Biochemist: A glutamate on one strand of the target, a thioesterase domain-containing protein from Mycobacteriales, pairs with both a lysine and an arginine of our starting nanobody.

The target sequence is MLSESGPMSRPMQTTPGHLLGQMGFRDVLDTDDELIVEMDNRPDLTNTRGALQGGLVATLVDIAAGRLAGRHVGPGQDVTTADMNIHYLAPIVAGPARAVATIVRAGRRLIVTSVDVVDAGRDRLAARATLSFAVLDSR

The nanobody starts as QVQLQESGGGLVQAGGSLRLSCKASGIIFDDFMITWYRQAPGKERELVALIVSEDKKHTVDSVKGRFTISRDNVQNTVYLEMNNLKPEDTAVYYCNAYDRETGDFYWGQGTQVTVSS

Backbone model:
């Protein structure tokens, strides 16, 4: 039991809001089975070679997929990331980084998503990921 | 051999309308994300609109209400309807297709839109 004092023990925000709020996520498409979110390739978010930090790419992926998965649960339910497999295929050096998330399967206990991350300034597929989310009753 | 062909550009007076077309050969647009970009001289390329399906499309704020993206599956063509054109809409307009299965991108050659005052 991950003990909590109420029906929603803060599962709505999986990471600190300060940092994520400063990353500049923008919605490009927001539907029931597809979500597209972008972020800029700002110098404060890049590694020493000017590429968007790989950990931030994974963060963008998890946020996009998790928001999409969360649209497929009922009242009193939430999702939590069970696993992520991500293949980094090319650096994101121009940006924006564009995450294109889709539902692969929305089951009762498990939701599977797919995410492509594109360097939109270079027309390059930069990462491809599959994520699964456990469906939890939040009480 | 995948090819995208833009057409419909030209010279138009402010307040006028144009319809751009992006016709594909070598692919069928079924699972493609189609994007219109534009690039004015000395400026970076910018997103104008995108479409995955008629229910899944987006137009950027600067052209919202004036531009509409759509597709015609019979003709394998995506359109950009541009109304109430302004001089700041002057640019080369490019069609881009993204294949979700392969990860490949395809570009058209671009079509010039010039809006005179």
């Amino acid at each position: 039991m991950l003990s909590e004092s109420g029906p929603m023990s803060r599962p709505m925000q999986t990471t600190p809001g300060h940092l994520l709020g400063q990353m500049g996520f923008r919605d490009v498409l927001d539907t029931d089975d597809e979500l597209i979110v972008e972020m800029d390739n700002r110098p404060d978010l890049t590694n020493t070679r000017g590429a968007l930090q790989g950990g931030l790419v994974a963060t963008l992926v998890d946020i996009a997929a998790g928001r999409l998965a969360g649209r497929h649960v009922g009242p009193g339910q939430d999702v939590t990331t069970a696993d992520m497999n991500i293949h980094y295929l090319a650096p994101i050096v121009a940006g924006p980084a564009r995450a294109v998330a889709t539902i692969v399967r929305a089951g009762r206990r498990l939701i599977v998503t797919s995410v492509d991350v594109v360097d939109a300034g270079r027309d390059r597929l930069a990462a491809r990921a599959t994520l699964s989310f456990a469906v939890l009753d939040s009480r | 051999q995948v090819q995208l062909q833009e057409s419909g550009g030209g010279l138009v007076q402010a307040g006028g309308s144009l319809r751009l077309s992006c016709k594909a050969s070598g692919i069928i647009f079924d699972d493609f994300m189609i994007t219109w970009y534009r690039q004015a001289p000395g400026k970076e390329r910018e997103l104008v609109a995108l479409i995955v399906s008629e229910d899944k499309k987006h137009t950027v704020d600067s052209v919202k209400g004036r531009f509409t993206i759509s597709r015609d599956n019979v003709q394998n063509t995506v359109y950009l309807e541009m109304n109430n054109l302004k001089p700041e809409d002057t640019a080369v307009y490019y069609c881009n297709a993204y294949d979700r299965e392969t990860g490949d991108f395809y570009w058209g050659q671009g079509t010039q839109v010039t809006v005179s005052s």

Structural biologist: That is target Glu34, with both chains numbered sequentially rather than by an antibody scheme. The structures here are models, so every effect on binding is a prediction too.

Biochemist: With the starting nanobody as the reference, what do Val52→Thr and Lys56→Arg do in CDR2?

Structural biologist: Predicted binding is essentially unchanged. Thr52 keeps valine's packing on target Glu34 and adds a hydrogen bond. Arg56 retains lysine's contacts with target Leu29, Thr31 and Asp33 but drops the Glu34 salt bridge. Gains and losses may cancel.

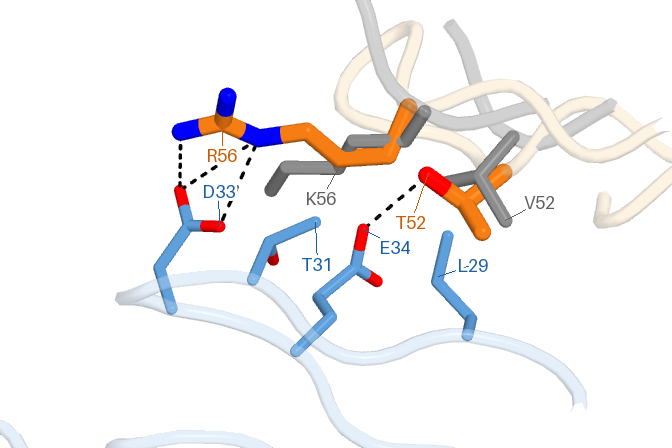
Lys56→Arg and Val52→Thr beside target Leu29, Thr31, Asp33 and Glu34, with old side chains gray, new ones orange and target residues blue. Each close-up shows one of several predicted models, with close polar atoms joined by dashes; the text goes by what most predictions agree on, which may be fewer bonds.

Biochemist: And Lys56→Met, with Asn96→Arg and Tyr98→Trp in CDR3?

Structural biologist: A large predicted loss, with no reliable pose. Methionine cannot form Lys56's salt bridges, and tryptophan lacks the hydroxyl of Tyr98, which hydrogen-bonds to target Asp116. Either could matter, as could Arg96.

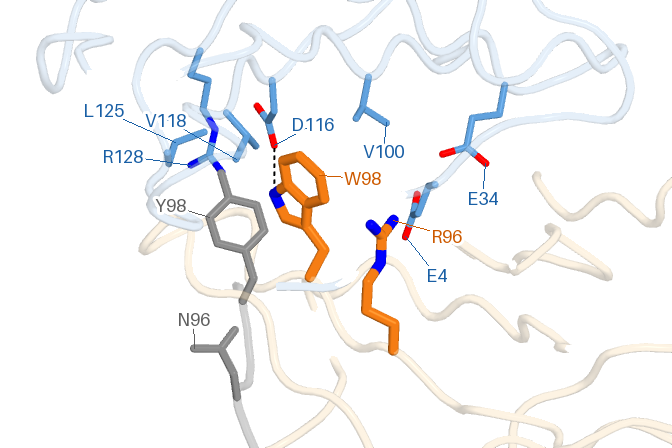
Tyr98→Trp and Asn96→Arg near target Asp116, Val118 and Leu125.

Biochemist: What about Lys56→Arg with Glu101→Ala in CDR3?

Structural biologist: That ranks lower. Arg56 keeps only the salt bridge to target Glu34, and position 101 loses its backbone hydrogen bond to target Arg128. Binder His58 also moves from target Val28 to Leu29 and Thr31, suggesting a shifted pose.

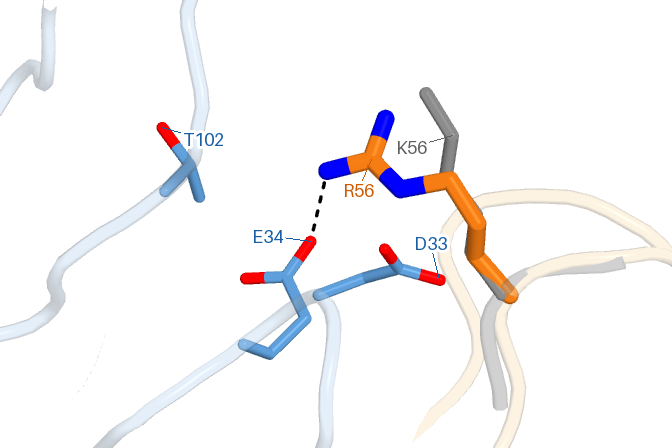
Lys56→Arg near target Asp33 and Glu34, with the old binder laid onto the new pose.

Biochemist: Suppose we combine Met33→Gln in CDR1, Val52→Arg and Phe105→Lys in CDR3.

Structural biologist: Predicted binding is sharply reduced, and the placement is uncertain. Phe105 rests against target Val118, Asp123 and Arg124, where lysine would replace a flat ring with a flexible, charged chain. Arginine might also crowd position 52.

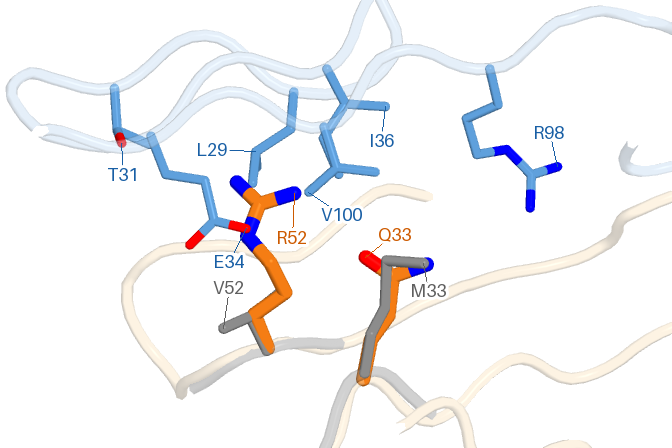
Val52→Arg and Met33→Gln near target Glu34, Ile36 and Arg98, laid onto the reference pose.

Biochemist: How do Asp55→Trp in CDR2 and Tyr98→Leu fare?

Structural biologist: They rank far lower, without a dependable pose. Asp55 only grazes target Thr31, whereas Tyr98 bonds to target Asp116 and lies against Val118. Leucine cannot make that bond, though the bulky tryptophan may contribute.

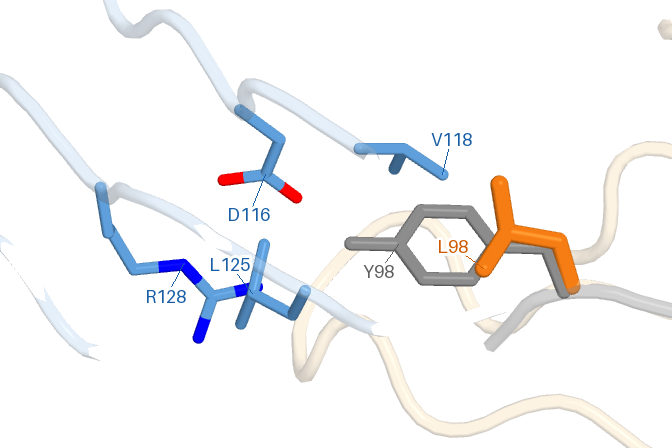
Tyr98→Leu near target Asp116 and Val118, laid onto the reference pose.

Biochemist: What happens with Val52→Thr, Glu54→Leu and Lys56→Arg, all in CDR2?

Structural biologist: This is predicted to improve binding, and becomes the reference. Thr52 and Arg56 behave as in the first trial, so the difference is Leu54. The starting Glu54 has no stable contact, while leucine packs against target Asp33 and Glu34. It plausibly adds surface contact while removing a negative charge beside two carboxylates.

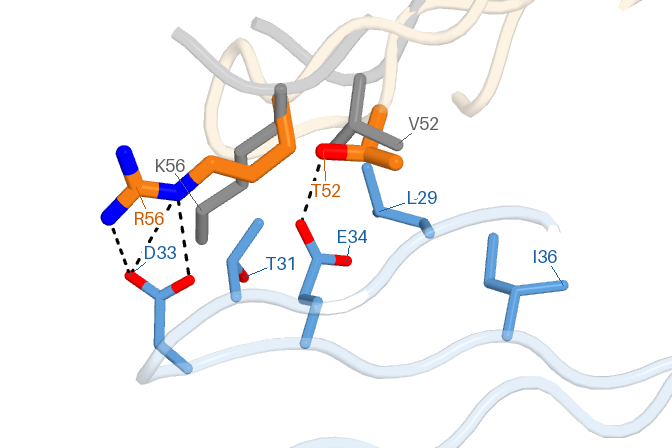
Lys56→Arg and Val52→Thr among target Leu29, Thr31, Asp33 and Glu34.

Biochemist: From there, Tyr98→Phe and Phe105→Gly?

Structural biologist: Predicted binding falls steeply, and no convincing pose emerges. Phenylalanine lacks the hydroxyl for target Asp116, and glycine removes the ring covering target Val118, Asp123 and Arg124. The two effects cannot be separated.

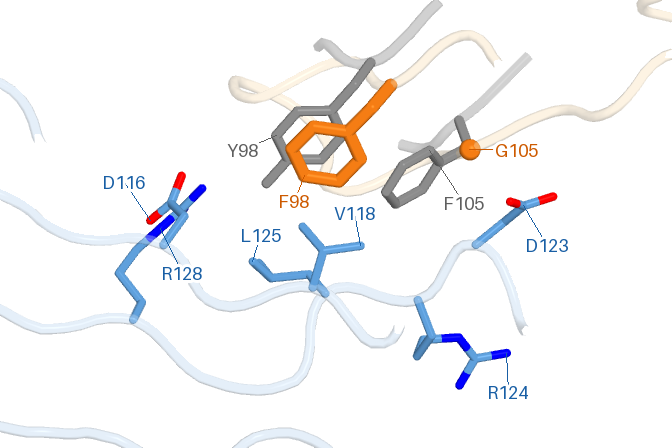
Tyr98→Phe and Phe105→Gly near target Asp116, Val118, Asp123 and Arg124.

Biochemist: And Asp31→Pro with Phe32→Leu in CDR1?

Structural biologist: A predicted gain, so both join the reference. The contacts don't explain it: neither position steadily touches the target before or after, and binder Arg45 even loses its salt bridge to target Asp123. Proline might stiffen the loop favorably, but that is conjecture.

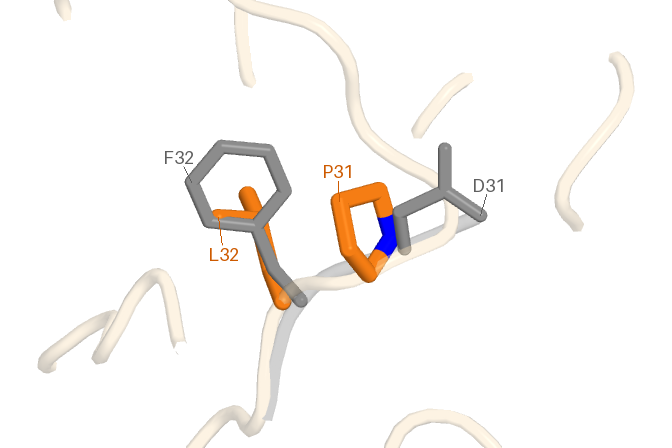
Asp31→Pro and Phe32→Leu, with no target residue close enough to draw.

Biochemist: What do Leu54→Ile and Phe105→Trp give?

Structural biologist: The pair ranks far lower and has no trustworthy pose. Both stay hydrophobic, so shape may be the issue. Isoleucine branches nearer the backbone than the leucine against target Asp33 and Glu34, and tryptophan may be too large beside target Val118.

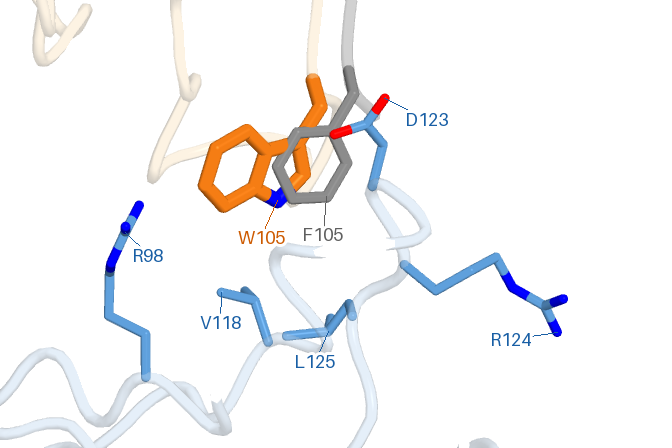
Phe105→Trp near target Val118, Asp123 and Arg124.

Biochemist: What about restoring the original CDR2 with Thr52→Val, Leu54→Glu and Arg56→Lys?

Structural biologist: That is predicted to impair binding severely. Position 52 loses its hydrogen bond to target Glu34, and position 54 its packing, while Lys56 matches arginine's contacts. The CDR1 edits apparently cannot compensate.

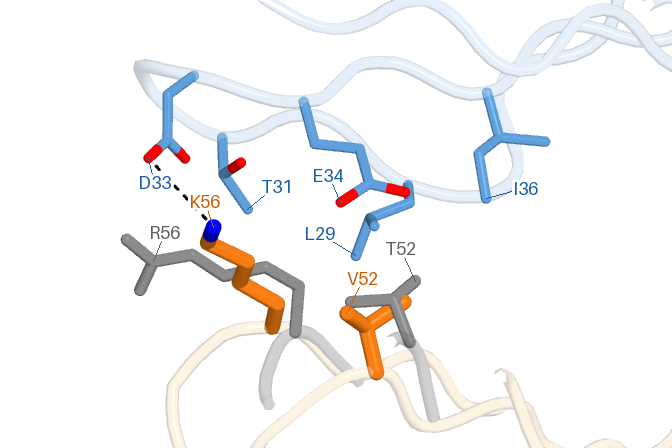
Arg56→Lys and Thr52→Val beside target Leu29, Thr31, Asp33 and Glu34.

Biochemist: How about Met33→Trp with Arg100→Asn in CDR3?

Structural biologist: Predicted binding is much reduced, with the pose unresolved. In the reference, Arg100 forms a salt bridge with target Asp116 and hydrogen-bonds to target Thr102 and the backbones of Val100 and Ser114. Short, neutral asparagine is unlikely to sustain that network. Met33 only brushes the target, but tryptophan could crowd it.

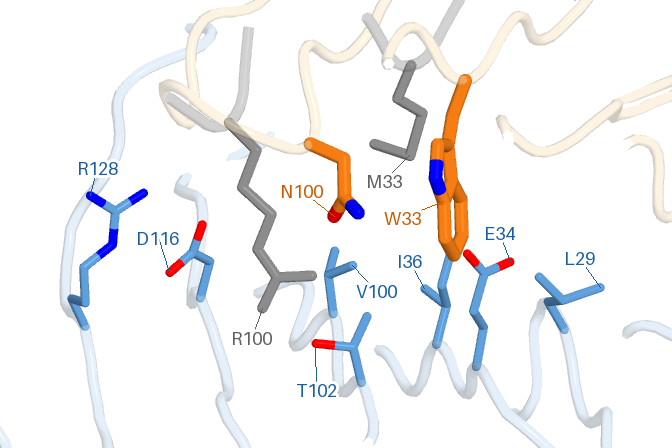
Arg100→Asn and Met33→Trp near target Ile36, Val100, Thr102 and Asp116.

Biochemist: And Leu54→His with Tyr98→Val?

Structural biologist: A large predicted loss, lacking a credible pose. Valine probably cannot reach across target Val118 as tyrosine does, and offers Asp116 no side-chain hydrogen bond. Histidine also changes the shape presented to target Asp33 and Glu34.

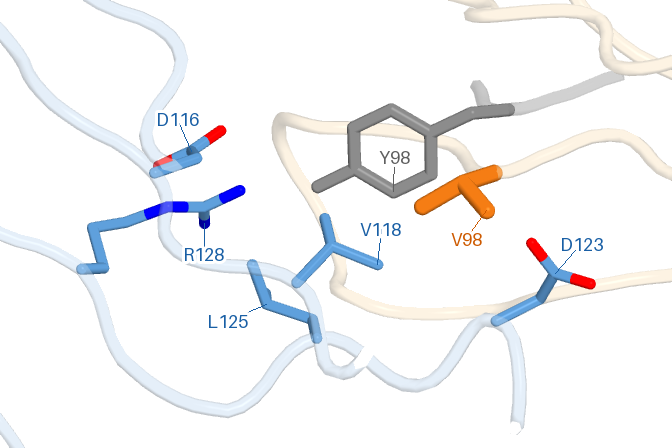
Tyr98→Val near target Asp116 and Val118.

Biochemist: What comes of Leu54→Arg and Arg56→Ile?

Structural biologist: The design ranks far lower. Arginine might seem suited to target Asp33 and Glu34, yet from position 54 it hardly reaches them. Ile56 packs against target Leu29, Thr31 and Glu34 but cannot keep the Asp33 salt bridge. Where the charge sits seems to matter.

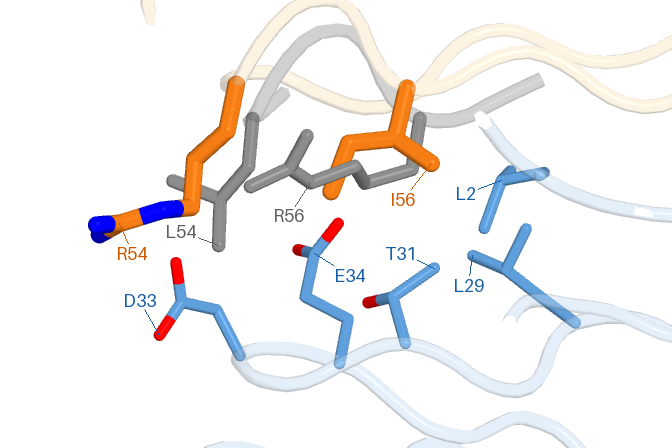
Arg56→Ile and Leu54→Arg near target Leu29, Thr31, Asp33 and Glu34.

Biochemist: What about Thr52→Ala, Leu54→Phe and Asn96→Thr?

Structural biologist: Predicted binding is reduced. Ala52 loses the hydrogen bond to target Glu34, and Phe54 finds no lasting contact, so hydrophobicity alone seems insufficient there. Position 96 still just skims target Asp123. Binder Arg45 regains its Asp123 salt bridge, apparently without making up the deficit.

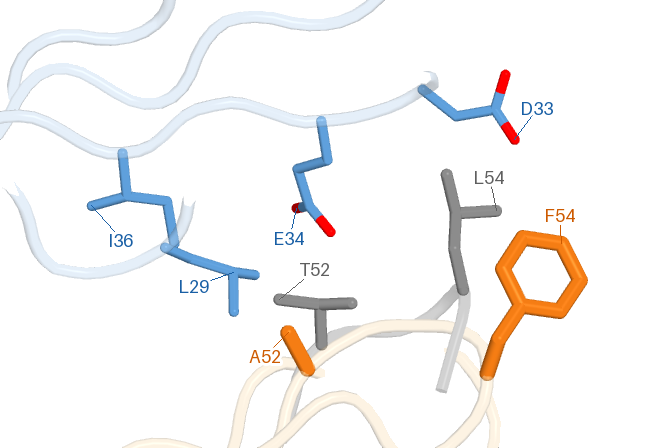
Thr52→Ala and Leu54→Phe near target Leu29, Asp33 and Glu34.

Biochemist: And Asn96→Phe, Tyr98→Met and Arg100→Asn together?

Structural biologist: These are predicted to impair binding greatly, leaving no clear pose. They replace both side chains that bond to target Asp116, which could leave its carboxylate without a partner.

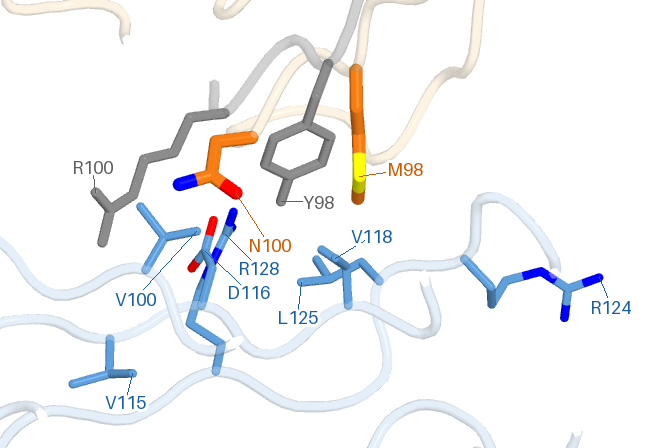
Arg100→Asn and Tyr98→Met around target Asp116, Val118 and Arg128, laid onto the reference pose.

Biochemist: How do Met33→Ser, Gly103→Phe and Phe105→Val compare?

Structural biologist: They rank much lower, and the pose is doubtful. Gly103 sits in CDR3 just within reach of target Leu125, so a ring there might clash or distort the loop. Valine would cover less of target Val118 and Arg124 than Phe105 does.

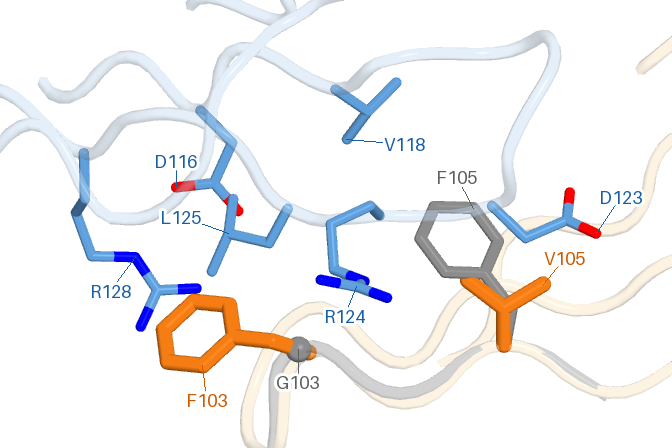
Phe105→Val and Gly103→Phe near target Val118, Arg124 and Leu125, laid onto the reference pose.

Biochemist: And Tyr98→Lys with Phe105→Leu?

Structural biologist: Predicted binding drops sharply, with no settled pose. Lysine could in principle pair with target Asp116, but both aromatic rings against target Val118 are gone, which may matter more.

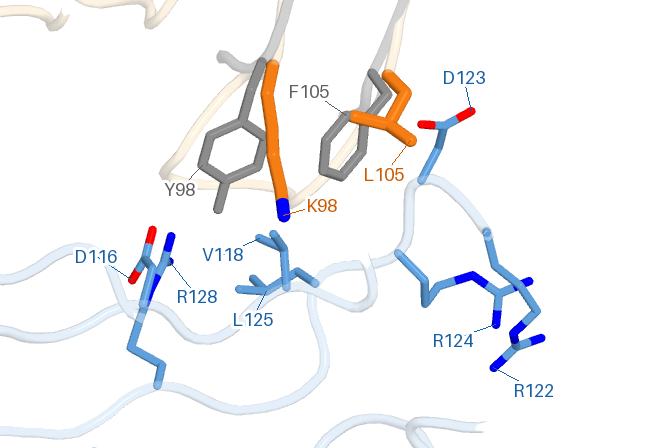
Tyr98→Lys and Phe105→Leu near target Asp116, Val118 and Arg124, laid onto the reference pose.

Biochemist: Which design ranks highest overall?

Structural biologist: The one carrying Asp31→Pro, Phe32→Leu, Val52→Thr, Glu54→Leu and Lys56→Arg. It ranks far above the start, with a confidently modeled interface.

Its sequence is QVQLQESGGGLVQAGGSLRLSCKASGIIFDPLMITWYRQAPGKERELVALITSLDRKHTVDSVKGRFTISRDNVQNTVYLEMNNLKPEDTAVYYCNAYDRETGDFYWGQGTQVTVSS

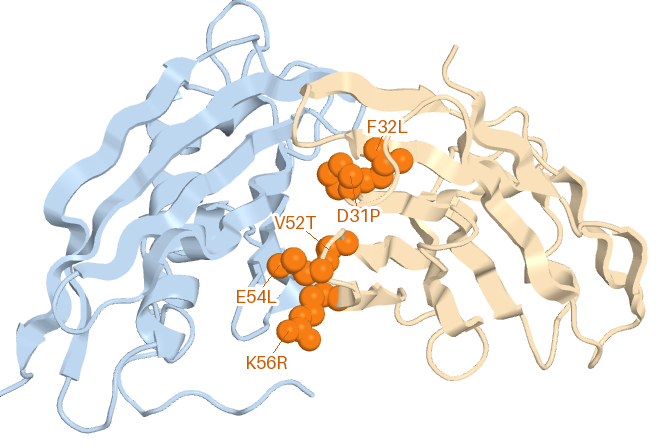
The final complex, with the target pale blue, the binder pale orange and side chains that differ from the start as orange spheres.

Biochemist: So what does this target want from a binder?

Structural biologist: Around target Asp33 and Glu34, the predictions favor a small hydrogen-bonding residue at binder position 52, leucine at 54 and a positive side chain at 56. Around target Asp116 and Val118, they favor keeping Tyr98, Arg100 and Phe105. Binder His58 on target Val28 and framework Trp107 on target Asp123 add hydrogen bonds and packing, though neither is varied. Pro31 and Leu32 are favored as a pair, without direct contact.

The predictions argue against glutamate at 54, removing the charge at 56, and replacing Tyr98, Arg100 or Phe105, even conservatively. Those last two warnings come from combined edits, so each position's share remains an inference.